The target was an archaeal ArnR1-like winged helix-turn-helix domain-containing protein.

Target sequence: MKESEYRSKMRIIFDILDTIDEEGEAKITTILYRANLSYDRLKRYLNELMGAGLVKEETDRKGRKLFYLTGNGRKMLNELRKVISLADAFGLRV

Starting nanobody, numbered sequentially along the chain: QVQLQESGGGLVQAGGSLRLSCAASGNTSNIYAMGWYRQAPGKEREFVASINKDGYTVYADSVKGRFTISRDNAKNTVYLQMNSLKPEDTAVYYCAVFTEIGGFLLLGLAYWGQGTQVTVSS

Folding the sequences together gives this model.
């Protein structure tokens, strides 16, 4: 019943990593908007992604945090893209 | 199942140092990364530092240059050397372990320790 209202954790992680990759250096507001997440949920995911070594943060001259993919983050994004593309080809929801 | 045992917390004056340890036991063969998070009273848990199986490290900006994460692969133990401590570093510090299967990182299968208190007085 609620399955159609939720993205899987895998899809959410993909959306976050894909957004950061497209931006090169991503503001939290851009990720929030593009990944369609609440601020608290996005912060939780970003903390988890940094702990796993997929994302890193830096502070710009104005004190704003910017997020980047690590090399492992790009590898994970590429693997997720393959899995999602395969699932789509077979009509499987992810 | 992975079980985590943290140690090394305590009370220290500002400018001081502490070294945290976290030993992983149980089914440790799929550990991809180990790291530290912290939670101050009334705040959400935040990332501090991590190190992956290849030795690649990530740090929160607030601790860069002051904290160093390292690990002993033979003991499945991660360490956090905390130097130049500030009152803002006061928190419960949690060890976390991330696992993988077949090269895929299983973010939903993170394991957490019980936490160790670090208190930095002015």
């Amino acid at each position: 019943m609620k399955e159609s209202e939720y993205r899987s954790k895998m899809r959410i992680i993909f959306d976050i990593l894909d957004t950061i990759d497209e931006e090169g250096e991503a503001k939290i507001t851009t990720i929030l908007y593009r990944a369609n997440l609440s601020y608290d949920r996005l912060k939780r995911y970003l903390n988890e992604l940094m702990g796993a070594g997929l994302v890193k943060e830096e502070t710009d001259r104005k004190g704003r945090k910017l997020f980047y993919l690590t090399g492992n983050g790009r590898k994970m994004l590429n693997e997720l893209r393959k899995v999602i593309s395969l699932a789509d080809a077979f009509g499987l929801r992810v | 199942q992975v079980q985590l045992q943290e140690s090394g917390g305590g009370l220290v004056q500002a400018g001081g140092s502490l070294r945290l340890s976290c030993a992983a036991s149980g089914n440790t063969s799929n550990i991809y990364a180990m790291g530290w998070y912290r939670q101050a009273p009334g705040k959400e848990r935040e990332f501090v530092a991590s190190i992956n199986k290849d030795g690649y490290t990530v740090y929160a900006d607030s601790v860069k240059g002051r904290f160093t994460i390292s690990r002993d692969n033979a003991k499945n133990t991660v360490y956090l050397q905390m130097n130049s401590l500030k009152p803002e570093d006061t928190a419960v510090y949690y060890c976390a372990v991330f696992t993988e299967i077949g090269g895929f990182l299983l973010l939903g299968l993170a394991y957490w320790g019980q936490g160790t208190q670090v208190t930095v007085s002015s």

All structures and binding outcomes here were computed predictions, not measurements.

The first trial, Val58Asn, replaced a CDR2 valine that rested against target Gly53 and Lys56. With this mutation the nanobody was expected to bind more tightly, and it became the working design. Asn58 hydrogen-bonded to the backbone of target Met50 and Val55, suggesting that an amide could use polar main-chain groups that valine could not.

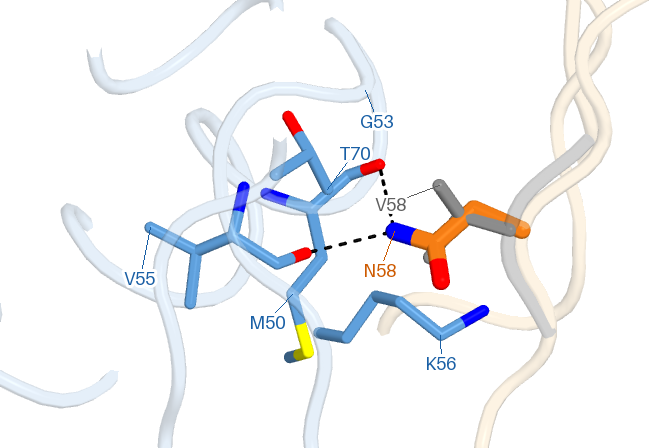
Val58Asn near target Met50, Gly53, Val55 and Lys56, with the old side chain gray, the new one orange and target residues blue. These views use one predicted model apiece and draw its polar contacts as dashes; a bond that most other predictions lack is treated as absent in the text.

Asn58Thr then exchanged that backbone-binding amide for a hydroxyl. The prediction was a much worse binder. Thr58 only leaned on target Lys56, probably too short to reach the backbone, although that hardly explained so large a drop, since valine had also lacked those bonds.

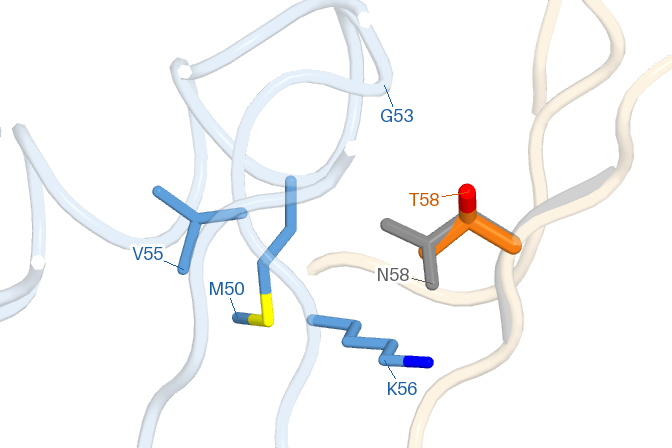
Asn58Thr beside target Met50, Val55 and Lys56.

Phe98Tyr and Phe104Leu came together in CDR3, where Phe98 covered target Gly51 and Ala52 and Phe104 had no consistent partner. Relative to the working design, the pair greatly weakened the predicted association. The nanobody could not be placed reliably, so no contacts showed which mutation was responsible.

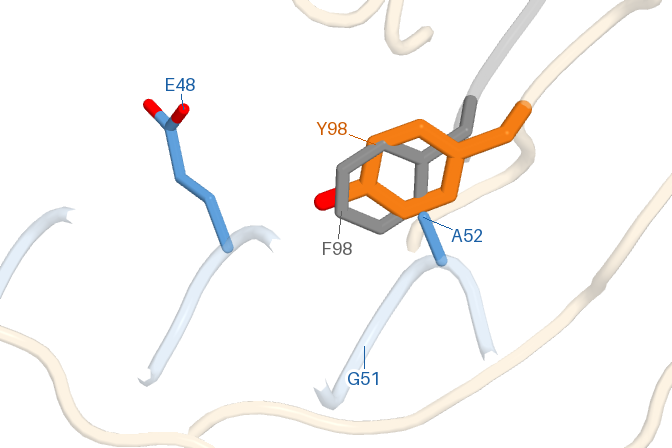
Phe98Tyr beside target Glu48, Gly51 and Ala52.

Ser50Tyr was paired with Phe98Ser, which removed that same ring. In CDR2, Ser50 had nestled against target Gly51, hydrogen-bonding to its backbone and that of Met50. With these mutations, binding was expected to be far weaker. No dependable complex emerged; crowding at position 50 and lost packing at 98 were both plausible causes.

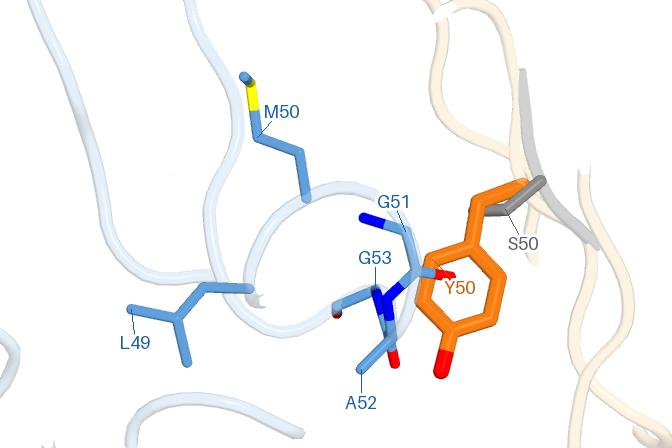
Ser50Tyr laid onto the earlier pose, near target Met50, Gly51 and Ala52.

The next trial combined Ala33Thr in CDR1 with Phe98Thr and Gly108Asn in CDR3. Ala33 had grazed target Gly51, Phe98 had covered target Gly51 and Ala52, and the Gly108 backbone had hydrogen-bonded to target Glu48. This was modelled as a much poorer binder. It had no trustworthy placement, and the missing ring was only one possible reason.

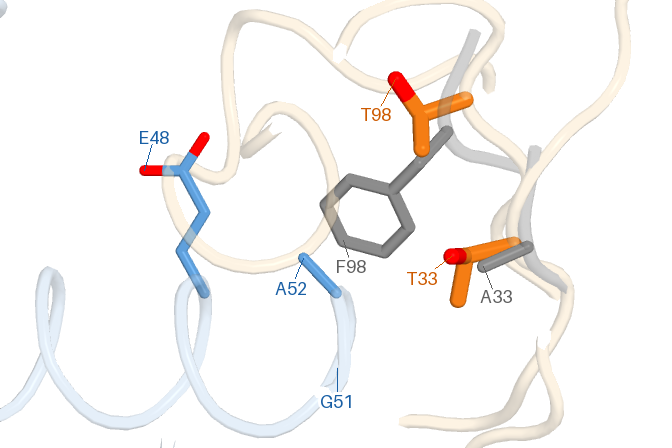
Phe98Thr and Ala33Thr on the earlier pose, with target Glu48, Gly51 and Ala52.

Tyr56Ser, at a CDR2 position without a stable contact, was tried with Phe98Tyr, over target Gly51 and Ala52. Together they strengthened the predicted association and were carried forward. Tyr98 kept the ring's packing and Ser56 stayed free, while binder Ala33 settled against target Ala52 and binder Asn52 bonded to the backbone of target Gly53. Framework Glu44 moved away from the like-charged target Asp40, though binder Tyr32 lost its bond to target Asn72. Neither mutation could be credited alone, but tyrosine was evidently acceptable at 98, casting suspicion on Phe104Leu in the earlier pairing.

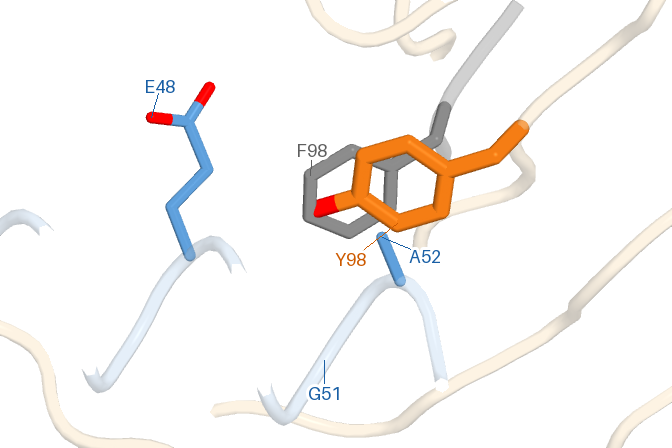
Phe98Tyr with target Glu48, Gly51 and Ala52.

Ala33Phe, Met34Asn and Asn58Trp followed. Ala33 had touched target Ala52, its neighbour Met34 had no regular partner, and Asn58 had engaged target Lys56 and the Val55 backbone. With these mutations the nanobody was expected to bind far less tightly. Its position became uncertain, perhaps because large rings did not fit where smaller residues had approached the target closely.

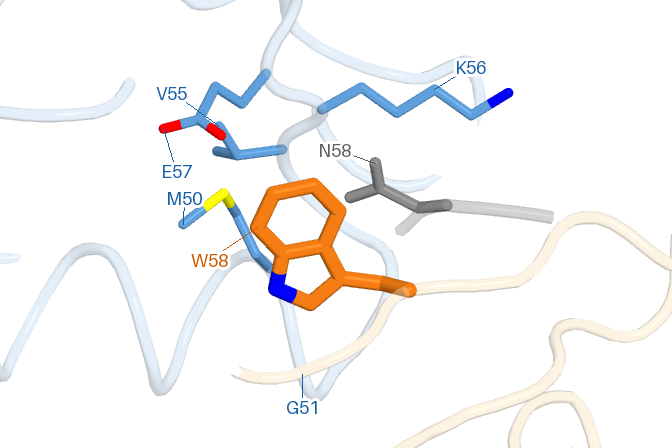
Asn58Trp near target Met50, Val55 and Lys56.

Tyr32Glu, Asn52Thr and Leu105Ala altered all three CDRs. Tyr32 had skimmed target Ala52, Leu54, Asn72 and Met76, and Asn52 had bonded to target Gly53. Leu105 had lain against target Asn72 and Lys75, its backbone bonding to Glu79. The computed result was a much worse binder. Glu32 gained a hydrogen bond to target Asn72, but Thr52 and Ala105 made only glancing contacts, so lost packing may have outweighed the gain.

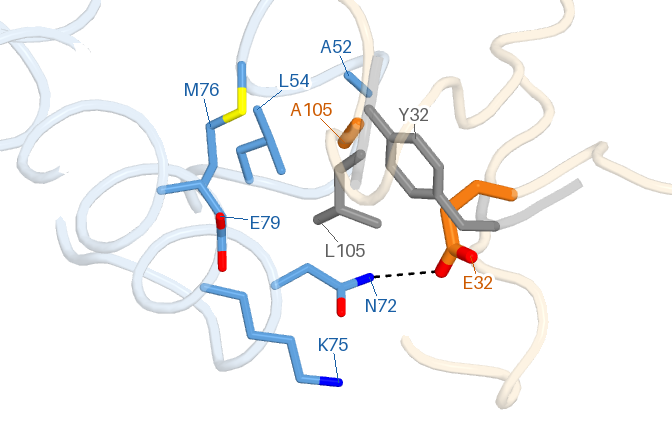
Leu105Ala and Tyr32Glu among target Leu54, Asn72, Lys75 and Met76.

Tyr32Phe and Leu105Val revisited those contacts around target Asn72, accompanied by Thr99Leu at a CDR3 position with no lasting contact. Relative to the working design, they strengthened the modelled association, and all were kept. Phe32 packed against target Leu54 and Asn72, Val105 against target Leu54 and Met76, and Leu99 remained unengaged. Better coverage of this hydrophobic patch probably helped, despite a lost salt bridge between binder Glu100 and target Lys75, though no mutation was tested alone.

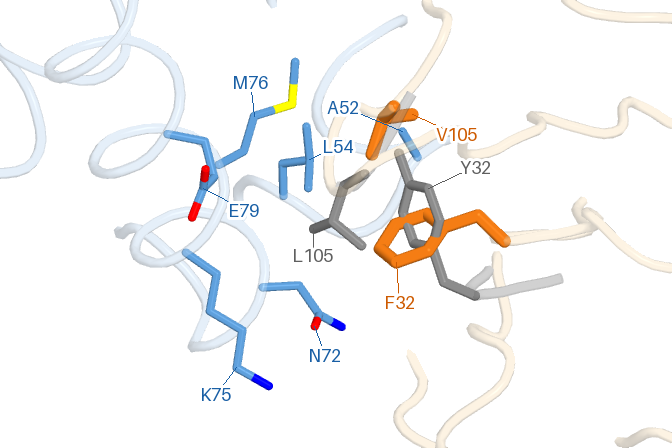
Leu105Val and Tyr32Phe among target Leu54, Asn72 and Met76.

Asn52Val removed a CDR2 amide that by then bonded to the backbone of target Ala52. The nanobody was expected to bind about as tightly, and the working design stayed unchanged. Val52 merely brushed target Ala52, Gly53 and Asn72, implying that the hydrogen bond contributed little.

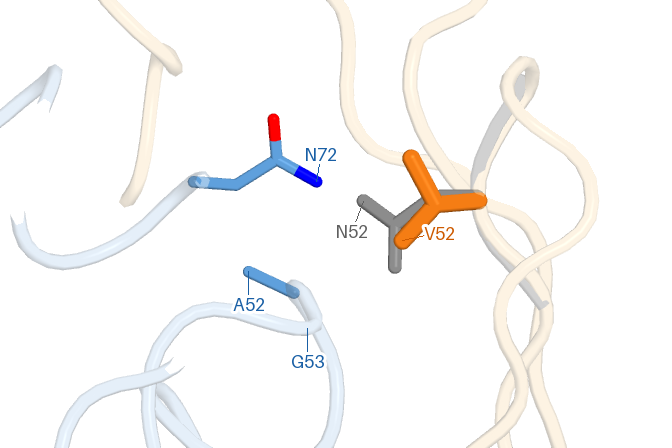
Asn52Val beside target Ala52, Gly53 and Asn72.

Ala33Ser added a hydroxyl to the CDR1 methyl resting on target Ala52. This gave a much worse predicted binder. Ser33 kept the packing and bonded to the backbone of target Gly51, but binder Asn52 and Asp54 lost their bonds to target Ala52 and Asn72, respectively. The hydroxyl may have been costly to bury, or may have displaced CDR2.

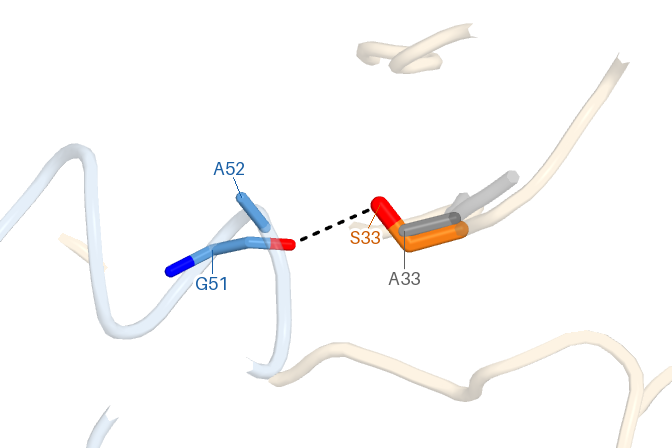
Ala33Ser beside target Gly51 and Ala52.

Phe104Arg and Leu107Tyr changed CDR3, where Phe104 now lay across target Glu79, Leu80 and Val83, and Leu107 against target Ile13 and Glu48. They sharply weakened the computed association. No convincing arrangement was found; a charged arginine may have suited the largely hydrophobic patch poorly, but the larger residue at 107 could also have contributed.

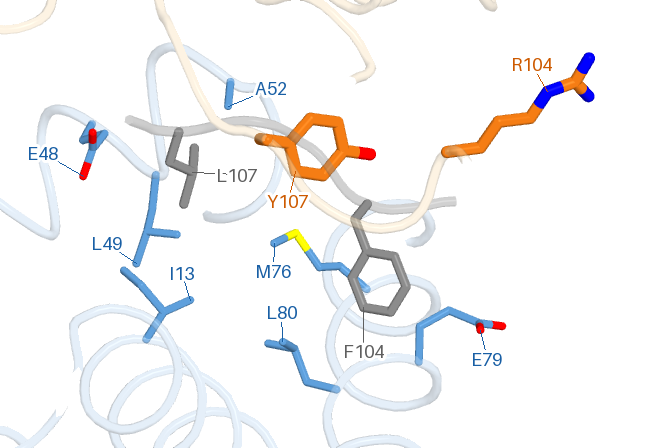
Leu107Tyr and Phe104Arg on the earlier pose, near target Ile13, Glu48, Glu79 and Leu80.

Ser29Phe, at a CDR1 position without a steady partner, came with Asn52Thr and Asn58Val. Asn52 had bonded to the target backbone at Ala52, and Asn58 at Met50 and Val55. Binding was expected to be about unchanged, and the mutations were not kept. Phe29 stayed free, Thr52 made only light contact, and Val58 packed against target Met50 and Lys56. A new salt bridge from framework Lys64 to target Glu58 may have offset the lost bonds, so Asn58 appeared dispensable in this combination.

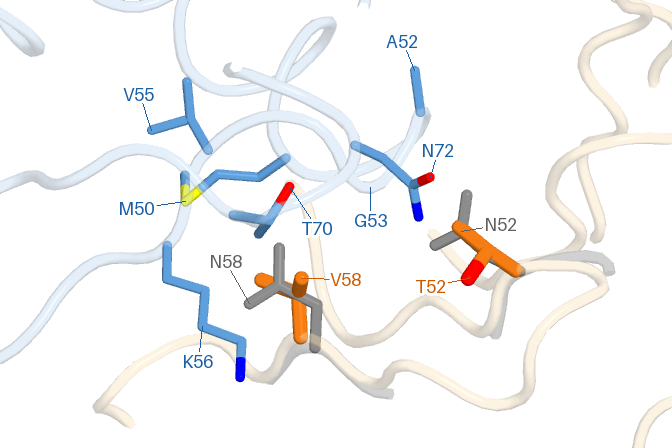
Asn58Val and Asn52Thr near target Met50, Ala52, Val55 and Lys56.

Tyr98Glu replaced the ring lying over target Glu48, Gly51 and Ala52. The prediction was a far poorer binder, with no well-defined complex. Glutamate probably both sacrificed the flat packing surface and brought a negative charge close to target Glu48.

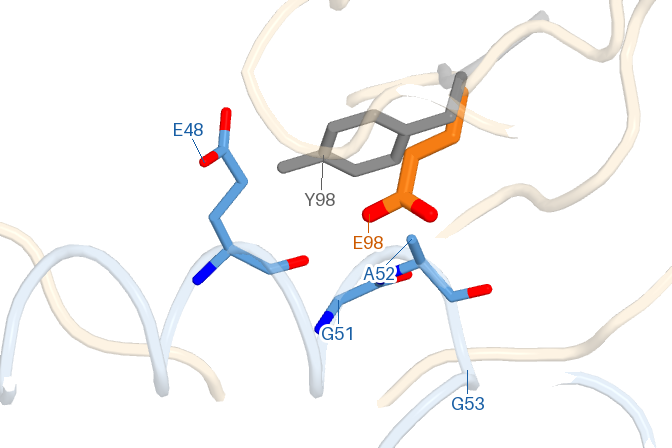
Tyr98Glu on the earlier pose, beside target Glu48, Gly51 and Ala52.

Tyr98Thr replaced the same ring, alongside Gly108Asn, where the glycine had grazed target Lys9. Relative to the working design, the pair weakened the predicted association. Asn108 hydrogen-bonded to target Lys9, but Thr98 scarcely reached target Gly51 and Ala52, and framework Tyr37 lost its packing against target Asn47 and Gly51. The new bond apparently could not make up for the looser fit.

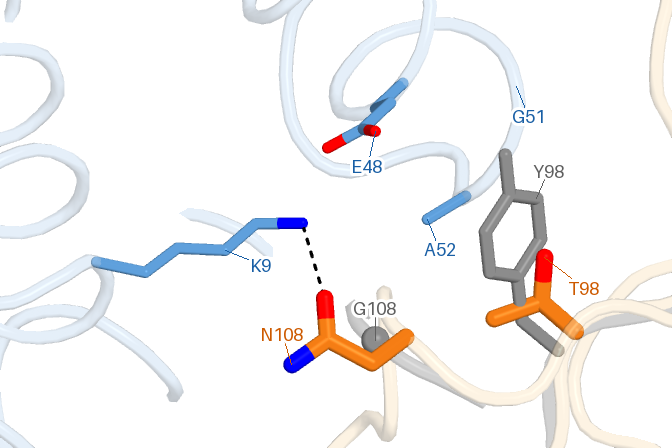
Tyr98Thr and Gly108Asn with target Lys9, Glu48, Gly51 and Ala52.

Ser50Thr, Ser56Thr and Leu107Tyr came next. Ser50 had bonded to the backbone of target Met50 and Gly51, Ser56 had brushed target Asn72, and Leu107 had rested on target Ile13 and Glu48. With these mutations, much weaker binding was expected. Tyr107 bonded to target Glu48 and spread onto Leu49, Ala52, Leu54 and Met76, while Thr56 grazed target Lys56. However, Thr50 lost the bond to target Met50, and framework Tyr37 and Phe47 lost contacts with target Asn47. Added bulk may have levered the framework away.

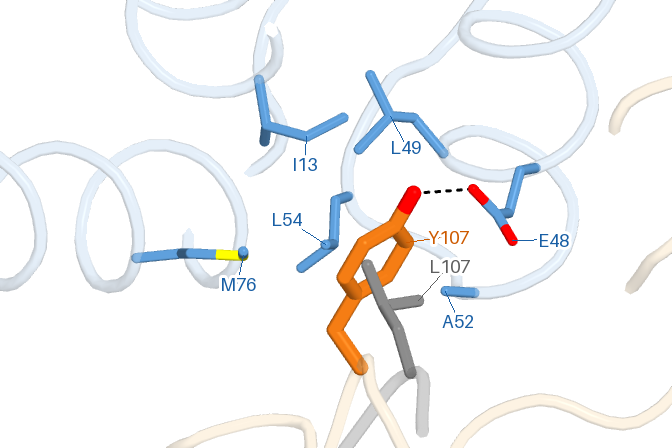
Leu107Tyr, with the old binder laid onto the new pose, among target Ile13, Glu48, Leu54 and Met76.

Ser50Tyr was tried alone, replacing the serine bonded to target Met50 and Gly51. It was modelled as a much worse binder and could not be placed with confidence. The likeliest reading was that a ring had no room so close to the target backbone.

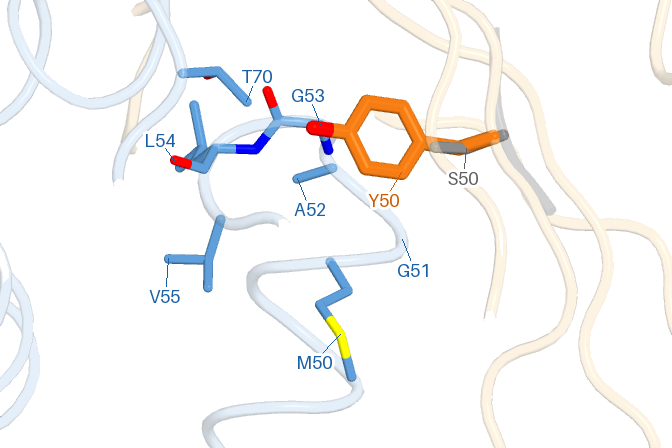
Ser50Tyr on the earlier pose, near target Met50, Gly51 and Gly53.

The best design carried Tyr32Phe, Tyr56Ser, Val58Asn, Phe98Tyr, Thr99Leu and Leu105Val, and was predicted to bind far better than the starting nanobody.

Final sequence: QVQLQESGGGLVQAGGSLRLSCAASGNTSNIFAMGWYRQAPGKEREFVASINKDGSTNYADSVKGRFTISRDNAKNTVYLQMNSLKPEDTAVYYCAVYLEIGGFVLLGLAYWGQGTQVTVSS

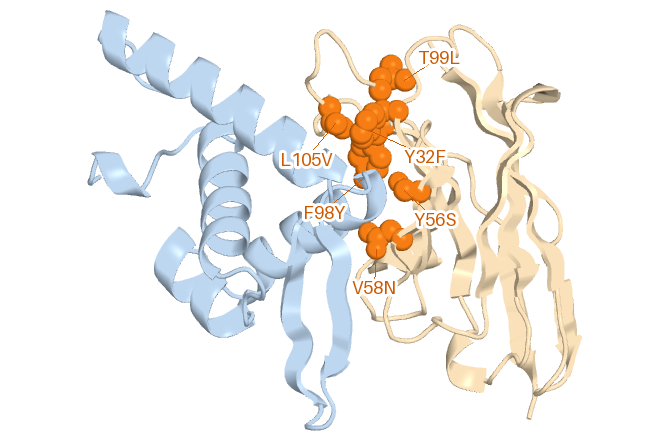
The final complex, with the target pale blue, the binder pale orange and side chains that differ from the start as orange spheres.

Overall, the predictions favored a close fit around the target helix end at Met50, Gly51 and Ala52. On the binder, that meant an aromatic ring at 98, a small hydrogen-bonding serine at 50 and alanine at 33. Asparagine at 58 was useful for reaching the target backbone, though not always required, and position 52 tolerated substitution. Beside this centre, the favored design set hydrophobic Phe32 and Val105 around target Leu54, Phe104 on target Leu80 and Val83, and Leu107 on target Ile13. The framework shared the interface, with Tyr37 and Phe47 holding target Asn47, and Asp61 and Lys64 meeting the target strand at Glu57.

The predictions disfavored bulk at 50, even an added hydroxyl at 33, and small or acidic residues at 98. Variants replacing Phe104 or Leu107 also fared poorly, although always alongside other mutations. New hydrogen bonds or broader packing did not improve predicted binding when the fit around the helix end loosened.